Biochemist: The target is a dienelactone hydrolase domain-containing protein from Actinomycetota. Its sequence is: MPPERGNRPHRYPHRAVTVPTPSSSARPFVGKTWRVRIVLPSGTPAEIDTTVPSPTMGLVIAPDIWSLRPLYDDMVARLAREWNMAVCAVEPFPGRTIPQEMEPRMAAVPTLDDATHLRDLHEAADALGMARVGLMGFCLGGMYCFKSAVSDRFVRIASFYGMIRVPINWRSATQGEPLDALSRGEAGKVLAIIGTKDPYTPAADVAELRQRGCSVVEYEGAEHAFAHDASRPAHRKDDAADAFARARAWLRGE

Our starting minibinder, 63 residues long, is: MARRRKPRKARLTPEDTGEIFDVDAVVTPEVIEYVAYDADGEEVVDDREDLFDFSVEFLAKLA

A model of the two together, with the target as the first chain:
Amino acid sequence: MPPERGNRPHRYPHRAVTVPTPSSSARPFVGKTWRVRIVLPSGTPAEIDTTVPSPTMGLVIAPDIWSLRPLYDDMVARLAREWNMAVCAVEPFPGRTIPQEMEPRMAAVPTLDDATHLRDLHEAADALGMARVGLMGFCLGGMYCFKSAVSDRFVRIASFYGMIRVPINWRSATQGEPLDALSRGEAGKVLAIIGTKDPYTPAADVAELRQRGCSVVEYEGAEHAFAHDASRPAHRKDDAADAFARARAWLRGE
Amino acid sequence: MARRRKPRKARLTPEDTGEIFDVDAVVTPEVIEYVAYDADGEEVVDDREDLFDFSVEFLAKLA
Repeated sequence: MPPERGNRPHRYPHRAVTVPTPSSSARPFVGKTWRVRIVLPSGTPAEIDTTVPSPTMGLVIAPDIWSLRPLYDDMVARLAREWNMAVCAVEPFPGRTIPQEMEPRMAAVPTLDDATHLRDLHEAADALGMARVGLMGFCLGGMYCFKSAVSDRFVRIASFYGMIRVPINWRSATQGEPLDALSRGEAGKVLAIIGTKDPYTPAADVAELRQRGCSVVEYEGAEHAFAHDASRPAHRKDDAADAFARARAWLRGE
Repeated sequence: MARRRKPRKARLTPEDTGEIFDVDAVVTPEVIEYVAYDADGEEVVDDREDLFDFSVEFLAKLA
């Protein structure tokens, strides 16, 4: 083959490289940071960071209703390094282009299928290459954290302000109730991080979480989505830092 | 020969430049077959050792 368009060498076929031994994977990527977007076997996009050479465990992230975006790209990279984990965040609306507006996003939730989302979370866990994997999620993803109590794939689960009951405008035949999943599953694996002023997690519903055996941490005066998105008016810097520290300790089994 | 060949697709973006690379690979336990494309869809054949090194390291974890 002639060189690339003009003078470059052309490679045909693809480069073939012997798979490196595990010891070579300990080489640091010092001073170089890469973002990686993959496609899961299901076709669902995910942001992944497996660059830490000796991670203690894996972590799957179930995002909020606003989907993968720079916020989760940053979170994946940061938590991988700061928590010493292999981390993967999963797109909740695969194959769809939905405006970043509340109304169309809320209208899309009834079309979601629990079995499909649980499959995607499991595929993300498998992509991490770790036997020990935790799950963490926010809002919509926090609801799926509760629904994941029936799965034995995740050693510990942390739900940030997840819907405890499916909101009336989200109900559909393809979505079961989180409280039912907690009753059938291992609710003791679940930590719920909740603001006391959050209308999506009223005190009566929080009591139902405790009755099923979930651990609950409440932040007095905090509204919905107070932790993961610093751009939100509800954001509470000190509570967010404390909540993430508690989630980390919980996921590690400390 | 009877080994499973696993197709892999990834989009890699170095944070320092924001350049976008699409990687297509076929991975076996022994060998990675790899090609990368830049944002214009052109095959990257030059000495982008940073891209190559990172791609091989990442793909090896999927083998």

Where does it sit?

Structural biologist: Its strands pair with the target's around Arg15 to Val17 and Arg35 to Arg37, and its helix lies across target Phe29, Trp34 and Val36. All structures and changes in binding here are computed, not measured.

Biochemist: The first step is D46E, in a loop. Gain, loss or neutral?

Structural biologist: A large predicted loss. Binder Asp46 only grazes target Arg8, yet with the longer glutamate the binder cannot be placed reliably. That faint contact doesn't explain it.

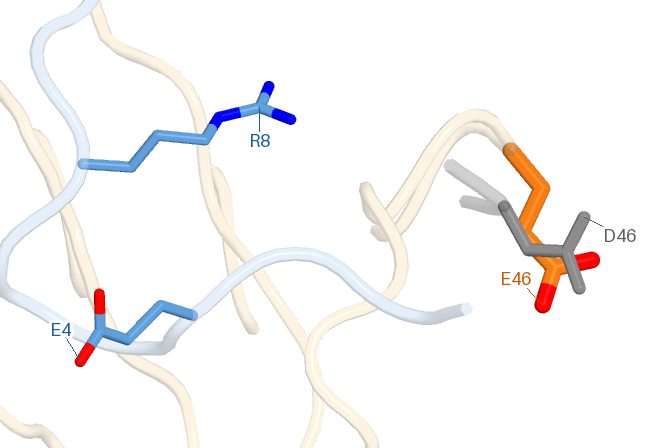
D46E near target Glu4 and Arg8, with the old side chain gray, the new one orange and target residues blue. The close-ups each come from a single predicted structure, whose polar contacts are dashed; the text counts only contacts that most of the models share.

Biochemist: Does L51A, in the helix, match, exceed or fall short of the working design?

Structural biologist: It is predicted to fall far short, with no dependable pose. Binder Leu51 rests against target Trp34, and alanine is probably too small to cover that ring.

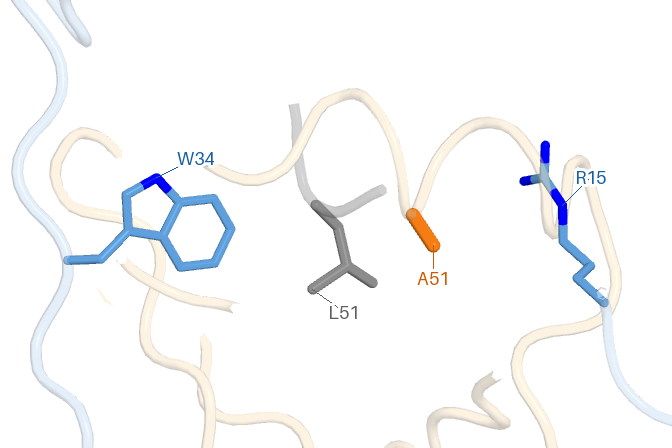
L51A overlaid on the earlier pose, with target Arg15 and Trp34.

Biochemist: Is E57F, also in the helix, likely to make the binder stickier?

Structural biologist: Yes, likely stickier, and it enters the working design. Glu57 touches target Phe29; phenylalanine keeps that contact and adds target Thr51. A ring plausibly suits this nonpolar surface better than a charge. Elsewhere, binder Phe21 meets target Trp34, while binder Lys61 loses its hydrogen bond to the target's Thr50 backbone.

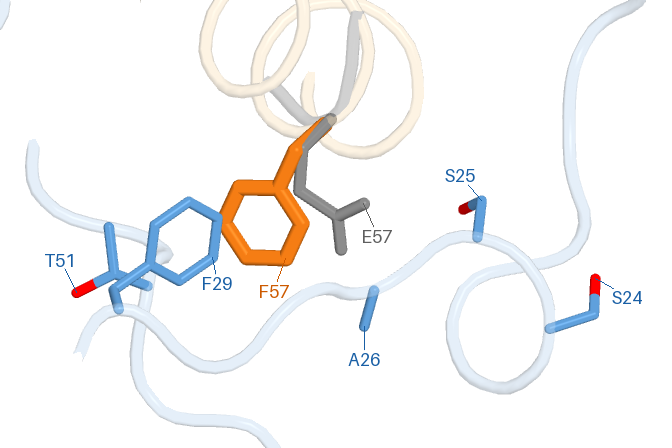
E57F with target Ser25, Phe29 and Thr51.

Biochemist: Is the helix edit E49L expected to raise affinity?

Structural biologist: No, a large decrease is expected, and the placement becomes uncertain. Binder Glu49 just brushes target Arg15. Leucine may forfeit some charge attraction, but the contacts don't establish that.

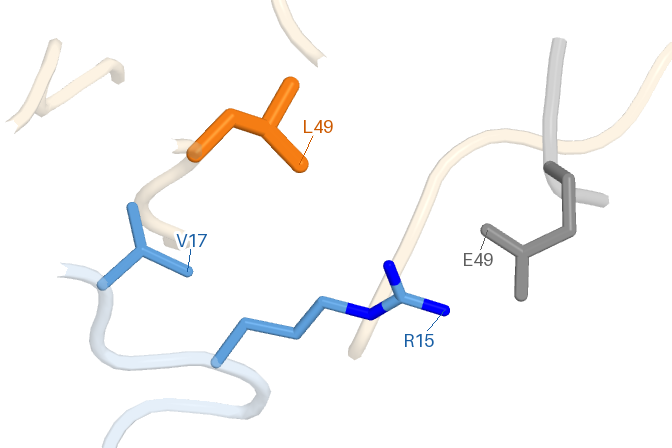
E49L overlaid on the earlier pose, with target Arg15 and Val17.

Biochemist: Does R11Q, in the first strand, bind more or less avidly?

Structural biologist: Much less avidly, by prediction. Glutamine keeps the backbone hydrogen bond to target Arg37 and adds contact with target Val39. Binder Phe21 and Asp50 lose their packing against target Trp34 and Lys32, respectively, but the cause of so large a drop is unclear.

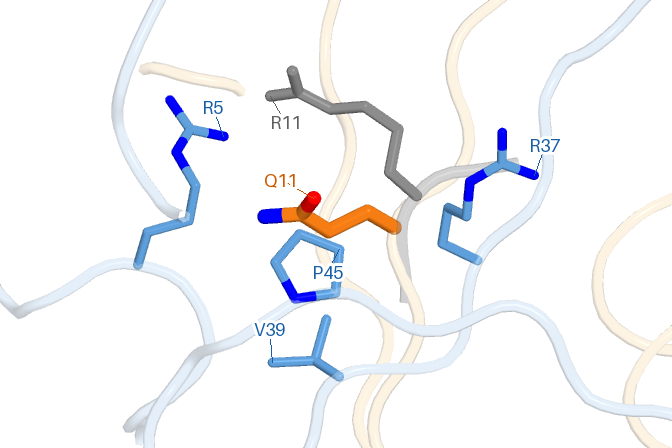
R11Q with target Arg37 and Val39.

Biochemist: How would you label A60Y, late in the helix?

Structural biologist: A large computed loss, with no trustworthy pose. Binder Ala60 sits against target Pro20, where there may be no room for a tyrosine ring.

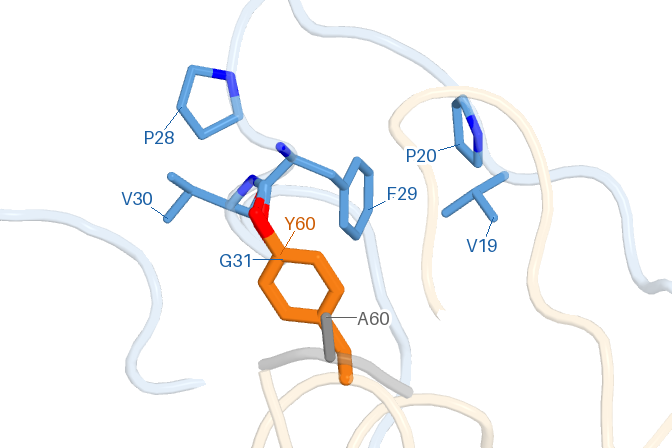
A60Y with target Val19, Pro20 and Phe29.

Biochemist: Where does L62I, at the helix's end, stand against the working design?

Structural biologist: Far below it in predicted binding. Leu62 skims target Ala127, whereas isoleucine makes no lasting contact. The binder shifts, and its losses include Glu30's backbone hydrogen bond to target Val19. Isoleucine branches closer to the backbone, which may disturb the helix.

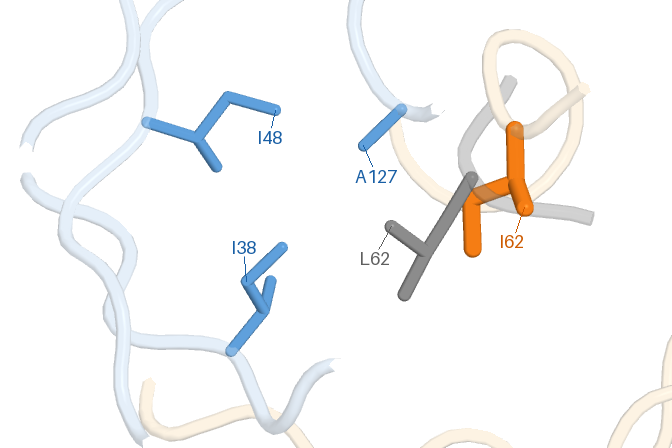
L62I with target Ile38, Ile48 and Ala127.

Biochemist: Is its neighbour's edit, K61V, likely to be stickier?

Structural biologist: No, likely far less sticky, and no convincing pose emerges. Binder Lys61 lies against target Thr50. Valine is shorter and less comfortable in helices, and either could matter.

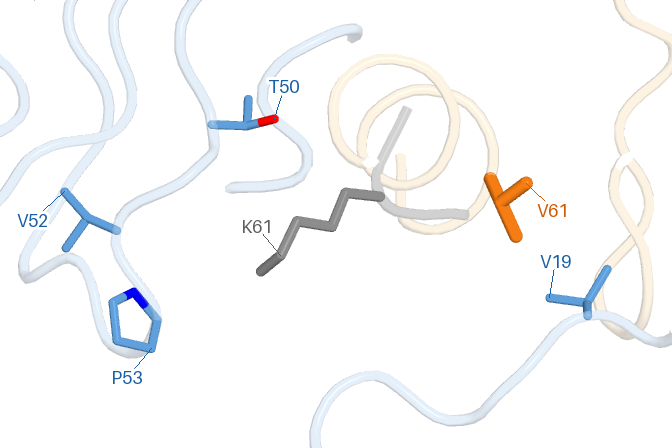
K61V overlaid on the earlier pose, with target Val19 and Thr50.

Biochemist: Should E15L, in the loop after the first strand, increase affinity?

Structural biologist: No, a steep fall is expected. Leucine preserves Glu15's backbone hydrogen bond to target Thr33 and its contacts with Thr33 and Arg35, but cannot form the salt bridge to Arg35. That suggests the charge matters here.

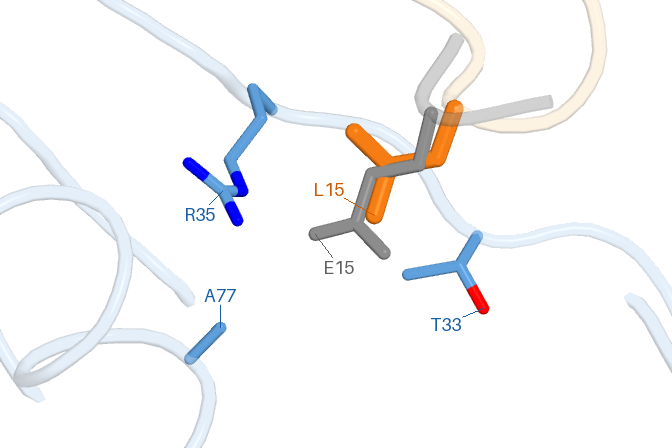
E15L with target Thr33 and Arg35.

Biochemist: Is E30D, in the loop before the third strand, more or less avid?

Structural biologist: About equally avid in the prediction, so the working design keeps Glu30. Both residues hydrogen-bond to target Val19 through the backbone, which may be why length matters little. Binder Asp53 and Phe57 gain contact with target Pro28. The packing of binder Phe21 and Asp50 lapses as it does with R11Q, so that alone is unlikely to explain a large drop.

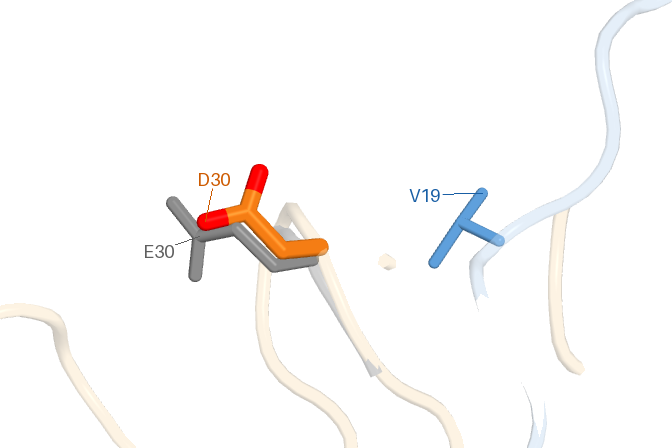
E30D with target Val19.

Biochemist: Gain, loss or neutral for F58R, in the helix?

Structural biologist: A large modelled loss. Binder Phe58 nestles among target Val36, Ile38 and Ile48. Arginine abandons them for target Thr51, which binder Phe57 no longer touches. That greasy patch probably cannot accommodate a charge.

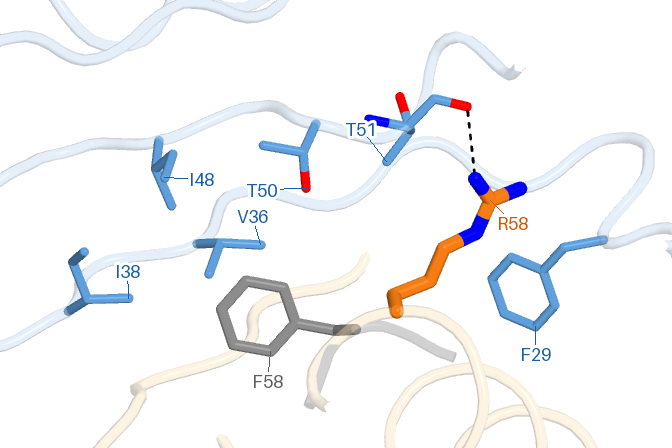
F58R with target Val36, Ile38, Ile48 and Thr51.

Biochemist: Does L12Y, in the first strand, retain, exceed or trail the working design's binding?

Structural biologist: It is predicted to trail badly, without a reliable placement. Binder Leu12 fits against target Trp34 and Val36, and tyrosine may be too bulky or too polar there.

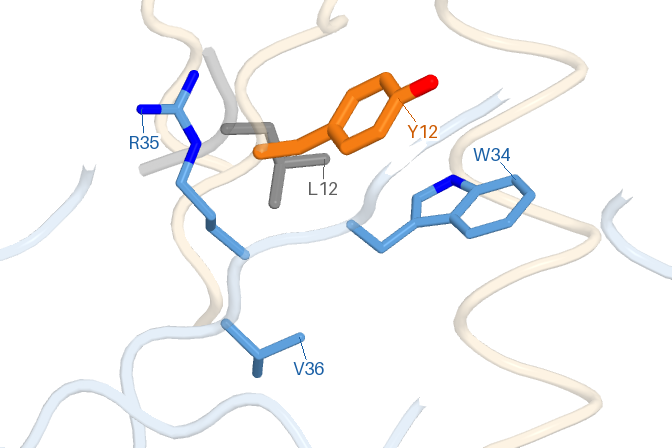
L12Y with target Trp34, Arg35 and Val36.

Biochemist: Would the loop edit P29F make it stickier?

Structural biologist: No, likely much less sticky, with the pose left in doubt. Binder Pro29 has only glancing contact with target Val19, so the interface explains little. Its rigid ring may shape the approach to the third strand.

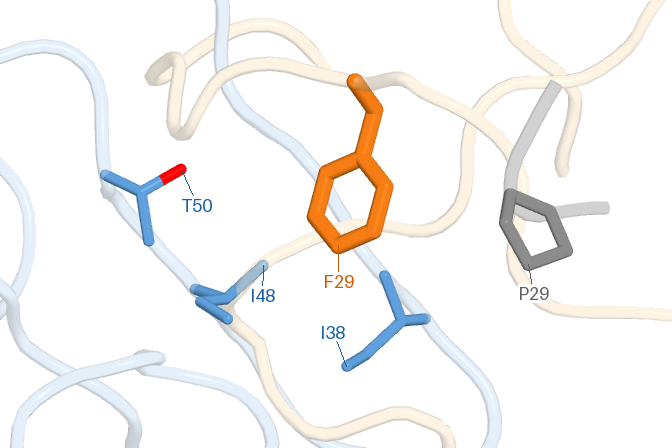
P29F overlaid on the earlier pose, with target Ile38, Ile48 and Thr50.

Biochemist: Is higher affinity expected from F54Y, mid-helix?

Structural biologist: No, much lower affinity is expected. Tyrosine keeps Phe54's contacts with target Phe29, Trp34, Val36 and Thr51, and adds Pro28. Contacts alone don't account for the drop, but burying a hydroxyl in this largely nonpolar pocket could be costly.

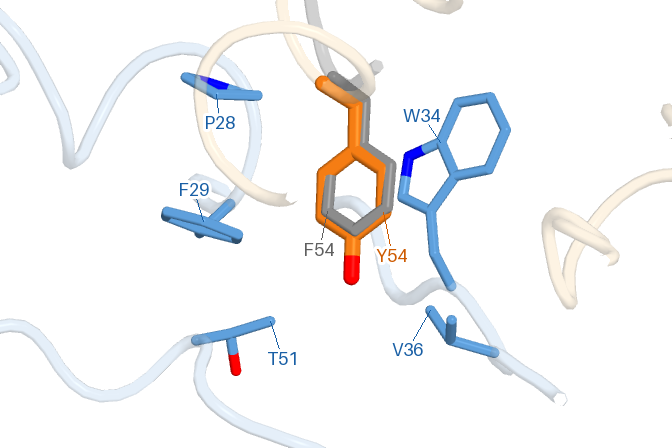
F54Y with target Pro28, Phe29, Trp34, Val36 and Thr51.

Biochemist: Does D22Y, in the second strand, bind more or less avidly?

Structural biologist: More avidly, as modelled, so it is carried forward. Asp22 has no consistent partner, while tyrosine lies against target Pro2, and aromatic rings often stack well on proline. Binder Val35 also reaches target Pro13, and binder Arg11 meets target Arg37 despite their like charges. The added contact surface probably helps.

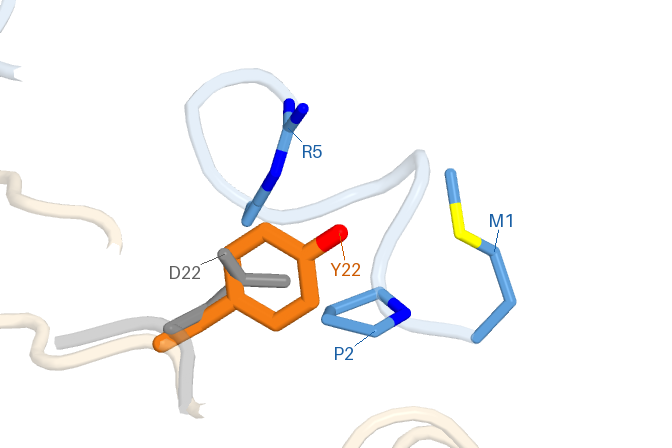
D22Y with target Met1, Pro2 and Arg5.

Biochemist: And the label for V31E, in the third strand?

Structural biologist: A predicted loss. Binder Val31 lightly touches target Ala16, Val17 and Val19; glutamate gives up Ala16. Binder Phe52 gains contact with target Val17, but binder Ile32 loses its packing there, Val35 leaves target Pro13, and Tyr34 loses its backbone hydrogen bond to target His14. Glutamate favors strands less than valine does, so the pairing may loosen.

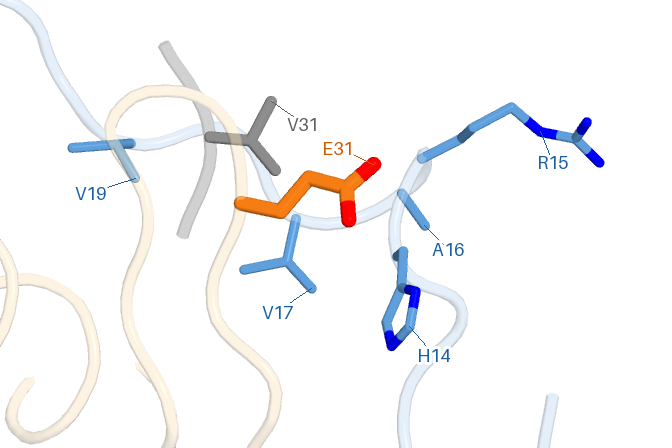
V31E with target His14, Ala16, Val17 and Val19.

Biochemist: Which design comes out best?

Structural biologist: The one carrying E57F and D22Y, predicted to bind far better than the start, with a confidently modelled interface: MARRRKPRKARLTPEDTGEIFYVDAVVTPEVIEYVAYDADGEEVVDDREDLFDFSVFFLAKLA

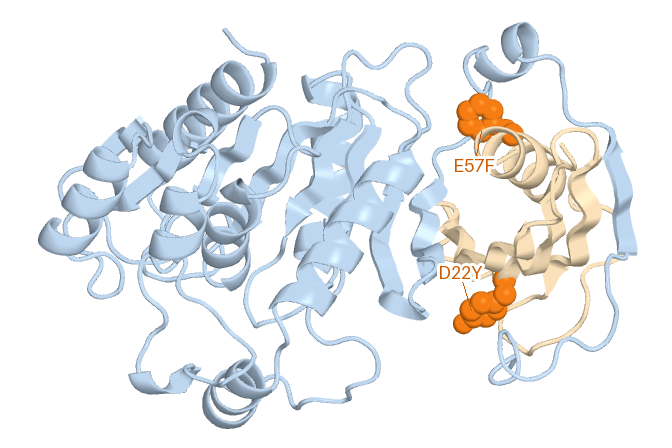
The final complex, target pale blue and binder pale orange, with the E57F and D22Y side chains as orange spheres.

Biochemist: So what does this target want from a binder?

Structural biologist: The predictions favor backbone pairing along both target strands, around a nonpolar core. Binder Leu12 and Leu51 cover target Trp34, Phe54 sits between target Phe29 and Val36, and Phe58 meets target Val36, Ile38 and Ile48. They also favor aromatic rings at binder positions 57 and 22, facing target Phe29 and Pro2, an acid at 15 for target Arg35, a small residue at 60 and valine at 31. Position 30 accepts either acid.

They disfavor adding a charge or hydroxyl to the core, shrinking Leu51, and putting valine at 61 or isoleucine at 62. Binder Arg11, Pro29, Asp46 and Glu49 are also best kept, since the replacements tried are predicted to cost far more than their contacts suggest.